# Design review: a minibinder against LrpC

The target is the HTH-type transcriptional regulator LrpC.

Target sequence: MDSLDAIDGRLLDLLRANARAKLAELAGEVKLSVSAVKRRIDRLETLGVITGYTIRVDEARLGRTLEAFAELTFAGDTKVADIKGVAAGLPEVQAVFTTAGDPDALVWIRVKDIHDLTRVIDLLRRSGNVTGTKTLMVLDTWTAGGLPDGGRA

Starting binder sequence: MKIEITFDKKRDILQATFRNDDGSGPNYIFEFFVPRDAPNFDDSLEEALRQIAQLSEVALANQ

Co-folded model of the target and the binder:
Amino acid sequence: MDSLDAIDGRLLDLLRANARAKLAELAGEVKLSVSAVKRRIDRLETLGVITGYTIRVDEARLGRTLEAFAELTFAGDTKVADIKGVAAGLPEVQAVFTTAGDPDALVWIRVKDIHDLTRVIDLLRRSGNVTGTKTLMVLDTWTAGGLPDGGRA
Amino acid sequence: MKIEITFDKKRDILQATFRNDDGSGPNYIFEFFVPRDAPNFDDSLEEALRQIAQLSEVALANQ
Repeated sequence: MDSLDAIDGRLLDLLRANARAKLAELAGEVKLSVSAVKRRIDRLETLGVITGYTIRVDEARLGRTLEAFAELTFAGDTKVADIKGVAAGLPEVQAVFTTAGDPDALVWIRVKDIHDLTRVIDLLRRSGNVTGTKTLMVLDTWTAGGLPDGGRA
Repeated sequence: MKIEITFDKKRDILQATFRNDDGSGPNYIFEFFVPRDAPNFDDSLEEALRQIAQLSEVALANQ
């Protein structure tokens, strides 16, 4: 039981699709007792395989209709941790990706308007030795099922 | 504040660059993909230019 088995994998898939699934529903799907499923989920949480639970939100209903990817360029050996620290306090930031040069970091942003966009970019620039930003404005978006949202990144 | 707007015909990228008057500090660059051969080109260009106008207003207000 120290490694993950096929039932653990199935439970993770079911919970990815609906984290509010009741234990009885999960038990029916994997053909185990409720108590057996609960023990497996508790173990997955204890082992850190399940790192947390979140919700998906339609950001347009919250007025966040602008989407952008900000490419950040740093001076010298810098401060990705500082960028991530600032981003963690900004609900407008969906993800931060660190890359191996050009750009040094890529930040996925959703905001309600241009004023918020510039505010978020300014906060990110102040968090480190950012020498430049190039912001890729998203004019249209199509997503397939399973594409990461801000909660998964 | 210097605002520079260019269109890169090889990539179909509309770019707006915002720089301080004295040349100090980093540039703010915003790029919009506006493919000229797409059926929605006119709508995409109009939206990109609208957003550039808003960006310009914010940049000038922060002088």

All structures here are computed, and each outcome is a prediction drawn from the modelled interface rather than a measurement.

## 1. Y28Q

In the starting binder, the first parent sequence, Y28 on strand 3 lies against target I121, D122 and R125 and hydrogen-bonds to D122. Y28Q is predicted to be harmless but no improvement, so the parent stays. Glutamine keeps only the R125 contact, and binder P26, N27 and F32 also lose interactions, which suggests that the ring's contacts are dispensable here.

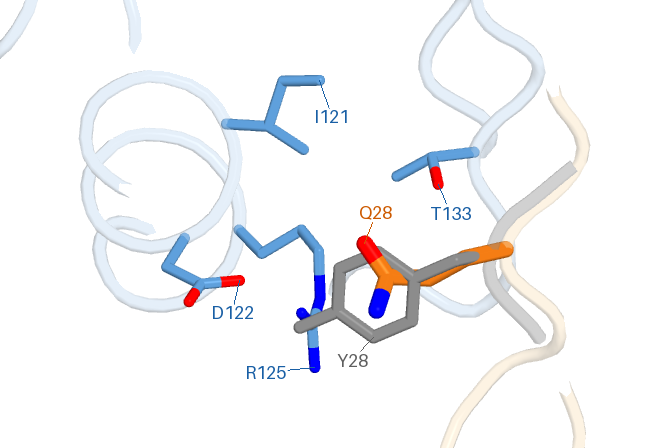
Y28Q near target I121, D122, R125 and T133, with the old side chain gray, the new one orange and target residues blue. Only one of the repeated predictions is pictured each time, with dashes for its possible hydrogen bonds; some don't hold up in repeat predictions, and the text doesn't count them.

## 2. A48V

A48, on the binder's helix, only grazes target L139. Substituting valine is predicted to impair binding. The mutant has no reliable placement on the target, possibly because this position lacks room for a larger side chain.

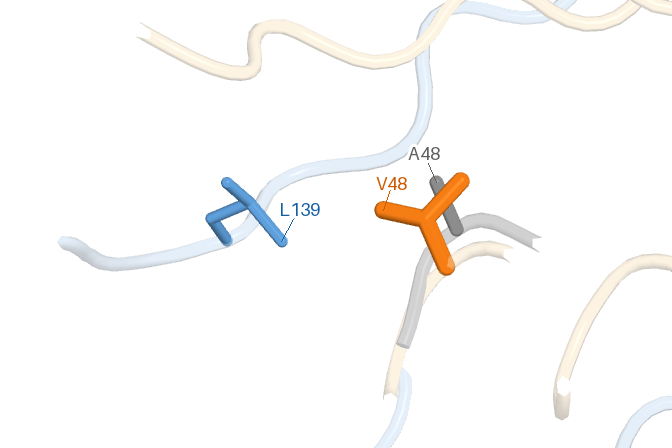
A48V beside target L139.

## 3. I29A and F32D

Binder I29 pairs its backbone with target T133 and T135 and rests on K134, while binder F32 meets target M137 and L139. Together, I29A and F32D are predicted to be harmful. The bound arrangement becomes uncertain. Both substitutions remove nonpolar surface, and aspartate brings charge to a hydrophobic patch, so either could be responsible.

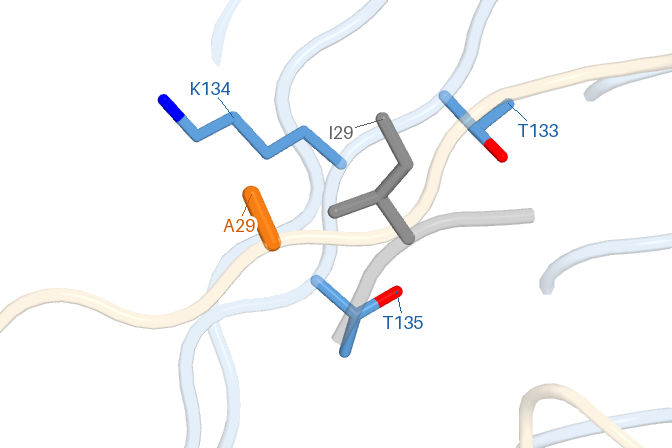
I29A with target T133, K134 and T135.

## 4. I29Q, S44V and V58L

This mutant changes I29, which lies along target T133 to T135; S44, which brushes target L139; and V58, which contacts target H115 and T118. It is a poorer predicted binder than the parent sequence. No dependable complex emerges, and the effects of the three sites cannot be separated.

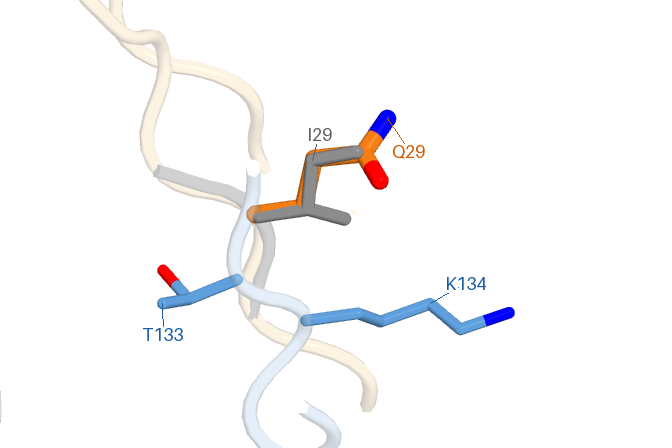
I29Q next to target T133 and K134.

## 5. L55Q

L55 on the binder's helix leans against I114 on a target helix. L55Q is predicted to be harmful. The model no longer settles on a binding mode. Glutamine is close to leucine in size but polar, so the likely loss is hydrophobic packing between the helices.

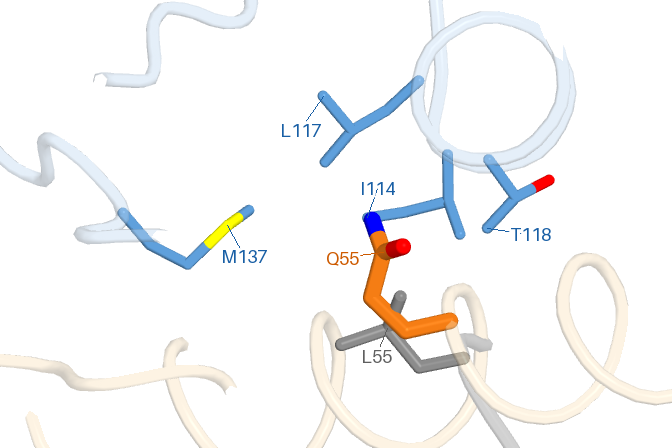
L55Q laid onto the parent's pose, with target I114, L117, T118 and M137.

## 6. Y28V, Q54A and L55V

Binder Y28 touches target I121, D122 and R125, and binder Q54 and L55 both touch target I114. Shortening them to valine, alanine and valine is predicted to impair binding. The new contacts cannot be trusted. Reduced reach toward target I114 is a plausible cause, though no substitution is isolated.

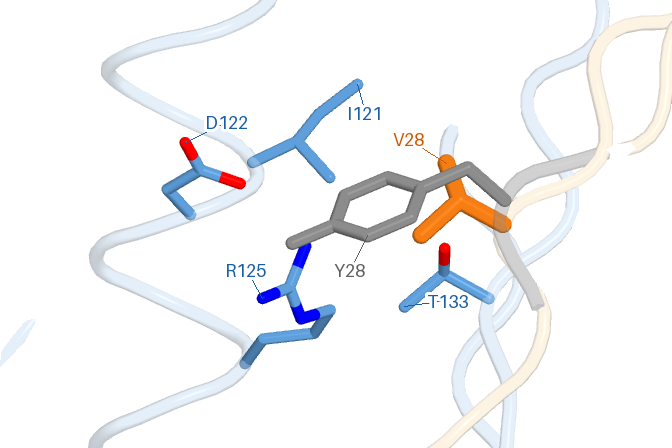
Y28V among target I121, D122, R125 and T133.

## 7. N27R

N27, in the binder loop before strand 3, makes backbone hydrogen bonds with target R125 and T133. N27R leaves predicted binding about the same and is not carried forward. Arginine keeps the T133 bond but loses the one to R125, and binder Y28 stops packing against target D122. The tolerance may reflect a position that works through its backbone.

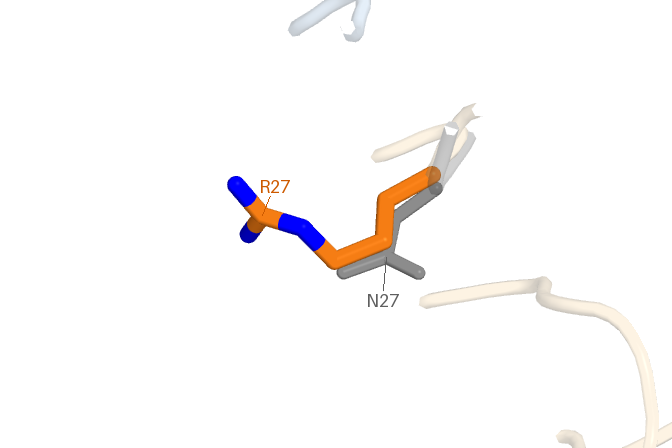
N27R, with no target residue near enough to be drawn.

## 8. F30I

Binder F30 sits against I121 on the target's helix and T135 and M137 on its strand. Isoleucine here makes a poorer predicted binder. The mutant cannot be docked with confidence. Since isoleucine is also hydrophobic, the size or flat shape of the ring probably matters for spanning helix and strand.

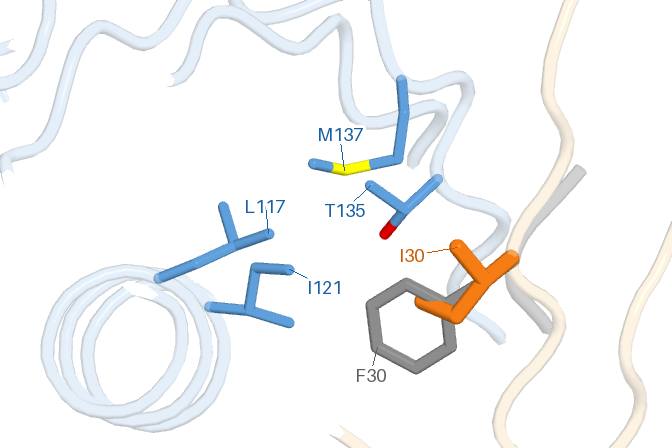
F30I with target L117, I121, T135 and M137.

## 9. F30I, E31N and F32M

F30I, facing target I121, T135 and M137, is now joined by E31N and F32M. Binder E31 contacts target K134 and L136 and pairs its backbone with T135 and M137, while binder F32 covers target M137 and L139. The combination is predicted to be harmful. Its position on the target is unresolved. F30I could suffice to explain this, so little follows about the other two.

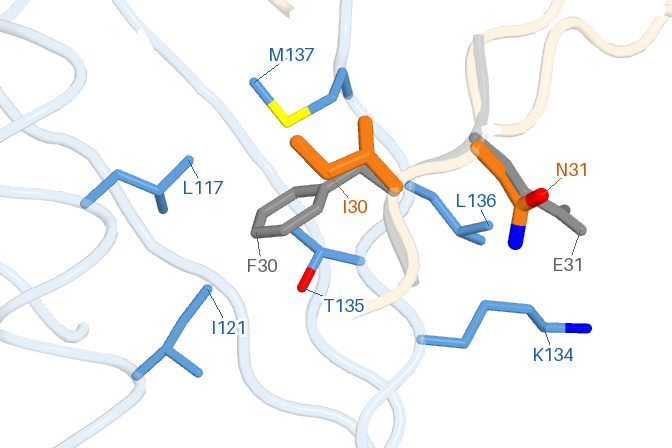
E31N and F30I laid onto the parent's pose, with target L117, I121 and K134 to M137.

## 10. P26N, N27F and A48I

Binder P26 rests on target R125 and T131, and its backbone bonds to R125. Binder N27 bonds to target R125 and T133, and binder A48 skims target L139. Substituting asparagine, phenylalanine and isoleucine, respectively, is predicted to impair binding. No convincing complex forms. Crowding at position 48 would agree with A48V, but the loop substitutions may contribute.

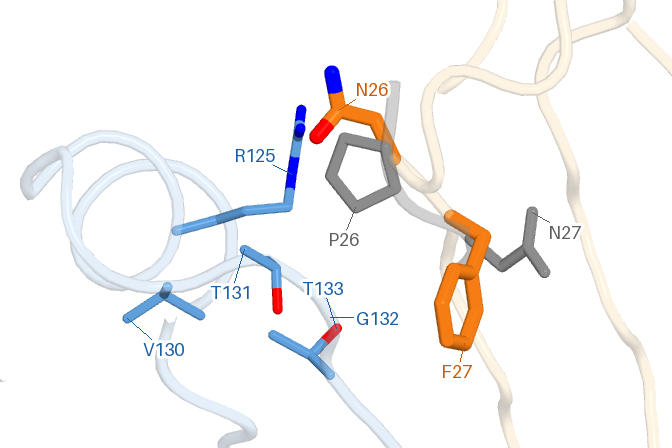
P26N and N27F near target R125 and V130 to T133.

## 11. P26I and F30N

P26I alters the binder's contact with target R125 and T131, and F30N its contact with target I121, T135 and M137. The result is a poorer predicted binder. With no trustworthy pose, the cause is open, although losing the F30 ring fits the outcome of F30I.

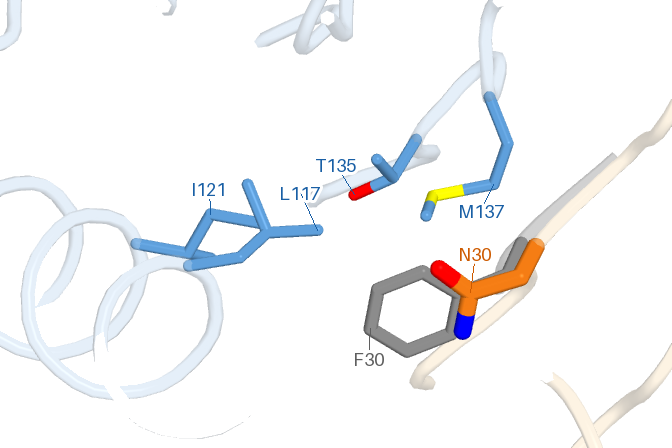
F30N with target L117, I121, T135 and M137.

## 12. P26M and S44L

Binder P26 lies on target R125 and T131, while binder S44 scarcely reaches target L139. P26M with S44L is predicted to improve binding, and this mutant becomes the parent sequence.

M26 keeps proline's contacts and adds target V130, and L44 now packs against target L139. Added nonpolar contact at both ends of strand 3 seems to outweigh two losses: the backbone bond from binder I29 to target T133, and the contact of binder Q51 with target I114. Neither substitution can be credited alone.

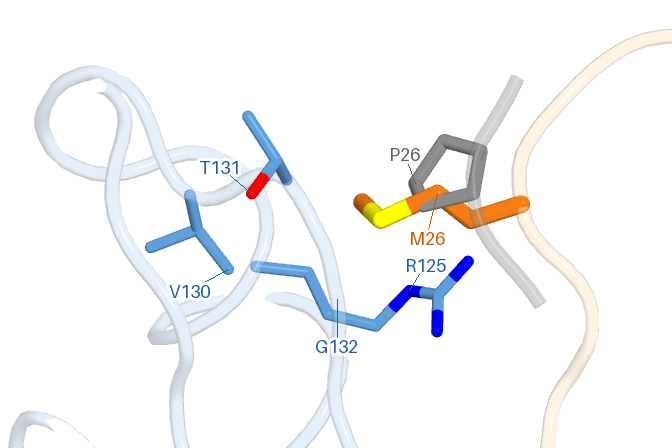
P26M beside target R125, V130, T131 and G132.

## 13. A48Q

In the new parent sequence, binder A48 still makes only glancing contact with target L139. A48Q is predicted to be very harmful. The binder has no well-defined place on the target. Polar glutamine and nonpolar valine both fare poorly, which points to size as the likely constraint.

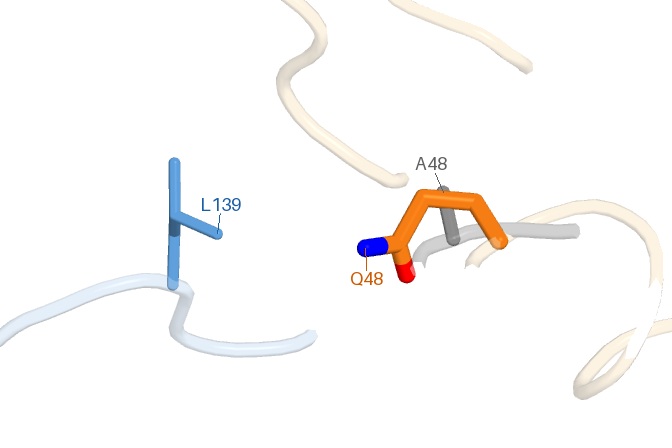
A48Q beside target L139.

## 14. E31Q and L55H

Besides its packing and backbone pairing, binder E31 now forms a salt bridge with target K134, and binder L55 still meets target I114. E31Q with L55H gives a far poorer predicted binder. The modelled complex is unreliable. Losing the charge pair, placing a polar ring against I114, or both could account for it.

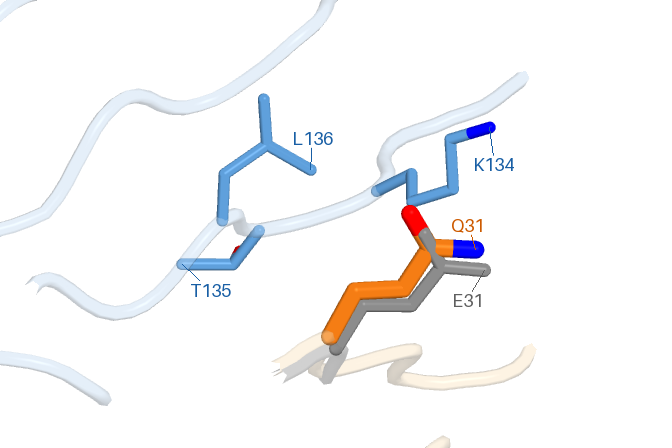
E31Q with target K134, T135 and L136.

## 15. M26W, F32L and A48L

These substitutions replace M26, against target R125, V130 and T131; F32, against target M137 and L139; and A48, at the edge of target L139. They are predicted to impair binding severely. No pose is firm enough to interpret. Enlarging position 48 is again suspect, though the bulky tryptophan or the lost phenyl ring may add to the cost.

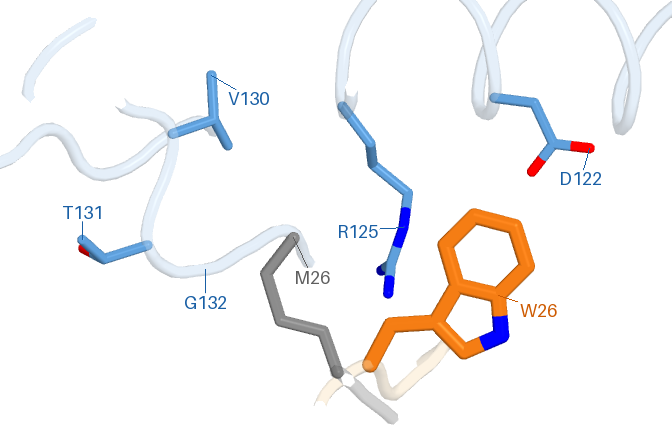
M26W laid onto the parent's pose, with target D122, R125 and V130 to G132.

## 16. I29D and E47Y

Binder I29 lies against target K134 and pairs its backbone with T135, while binder E47 touches target L139. I29D with E47Y is predicted to be very harmful. The binding mode is left in doubt. Aspartate might seem a good partner for lysine, but it suits strands poorly and offers little to lysine's nonpolar stem. That explanation is tentative, since E47Y is never tested alone.

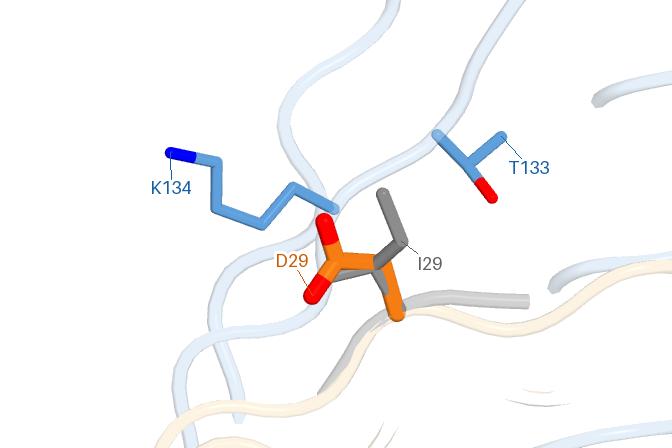
I29D next to target T133 and K134.

## 17. M26I

Binder M26 contacts target R125, V130 and T131, with a backbone bond to R125. M26I is predicted to be harmless, with no gain, and the parent sequence keeps methionine. Isoleucine retains everything except the V130 contact, which therefore appears to matter little.

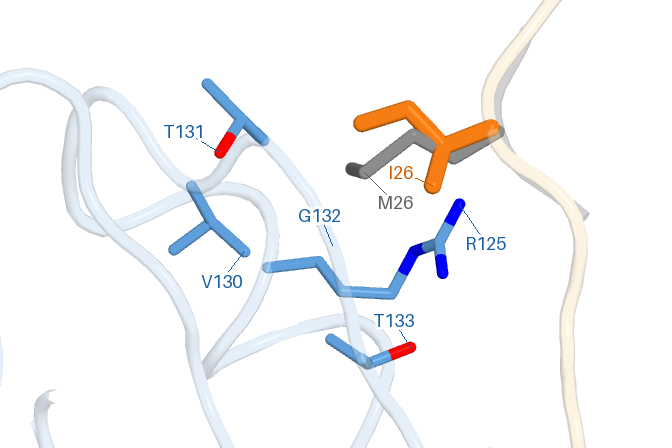
M26I near target R125 and V130 to T133.

## 18. A59M

A59, near the end of the binder's helix, has no consistent contact with the target. A59M is predicted to be helpful and joins the parent sequence. Methionine only just reaches target T118, so the contacts do not really explain the gain.

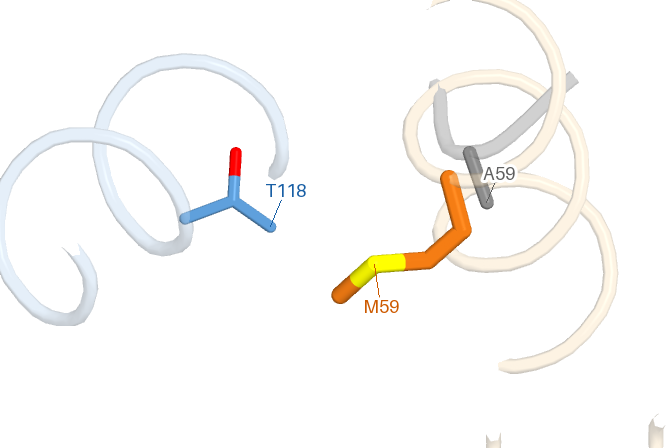
A59M beside target T118.

## 19. M26I, N27P and P39E

In this parent, binder M26 touches target R125 and V130 to G132. The backbones of binder M26 and N27 bond to target R125, and binder P39 sits in a loop without lasting target contact. M26I, N27P and P39E together make a better predicted binder, and all are kept.

Both backbone bonds persist, I26 gives up target V130, and E39 makes no regular contact, so the contacts offer no clear reason. M26I was neutral in the earlier parent, which hints at loop stiffening by proline or an indirect effect of E39, but neither is isolated.

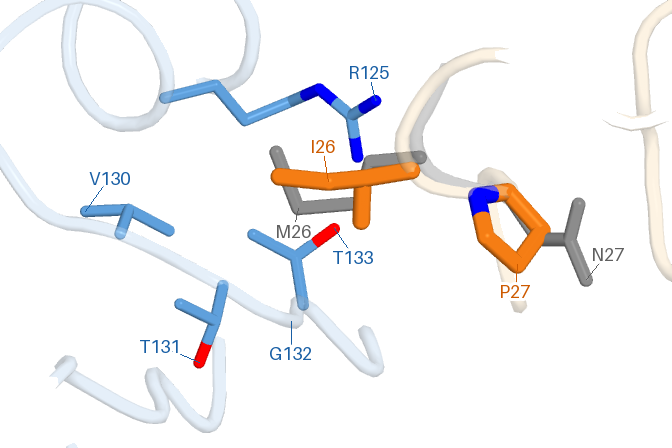
M26I and N27P near target R125 and V130 to T133.

## The resulting design and the target's preferences

The best design is mutant 19, a far better predicted binder than the start, with a confidently modelled interface. Relative to the start, it carries P26I, N27P, P39E, S44L and A59M.

Final binder sequence: MKIEITFDKKRDILQATFRNDDGSGIPYIFEFFVPRDAENFDDLLEEALRQIAQLSEVMLANQ

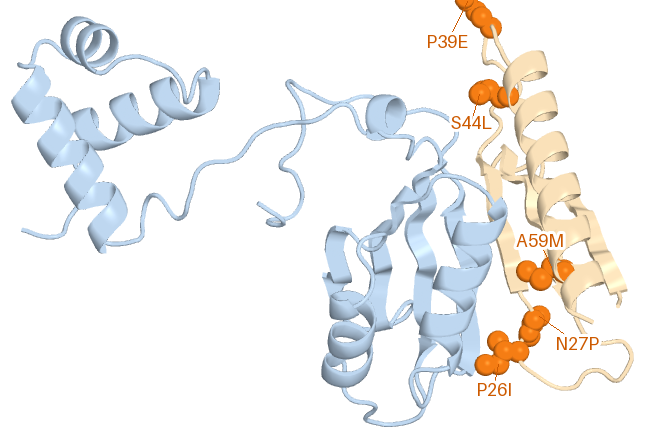
The whole final complex, with the target pale blue, the binder pale orange and side chains that differ from the start as orange spheres.

The predictions favor a binder strand that pairs with the target's backbone at T135 and M137. On that strand, the clearest preference is phenylalanine at 30, spanning target I121, T135 and M137. The best design also keeps I29 against target K134, E31 salt-bridged to that lysine, and F32 over target M137 and L139, though these were changed only in combinations. Binder position 28 accepts tyrosine or glutamine.

The preceding loop holds target R125 through its backbone and is more permissive, taking methionine or isoleucine at 26 and asparagine, arginine or proline at 27. On the binder's helix, the predictions favor hydrophobic L55 against target I114, a small alanine at 48 and methionine at 59. Leucine at 44, against target L139, belongs to a helpful pair, and V58 remains against target H115 and T118.

The changes to avoid, on these predictions, are enlarging position 48, removing the ring at 30 and making 55 polar. Aspartate at 29 or 32 is also suspect.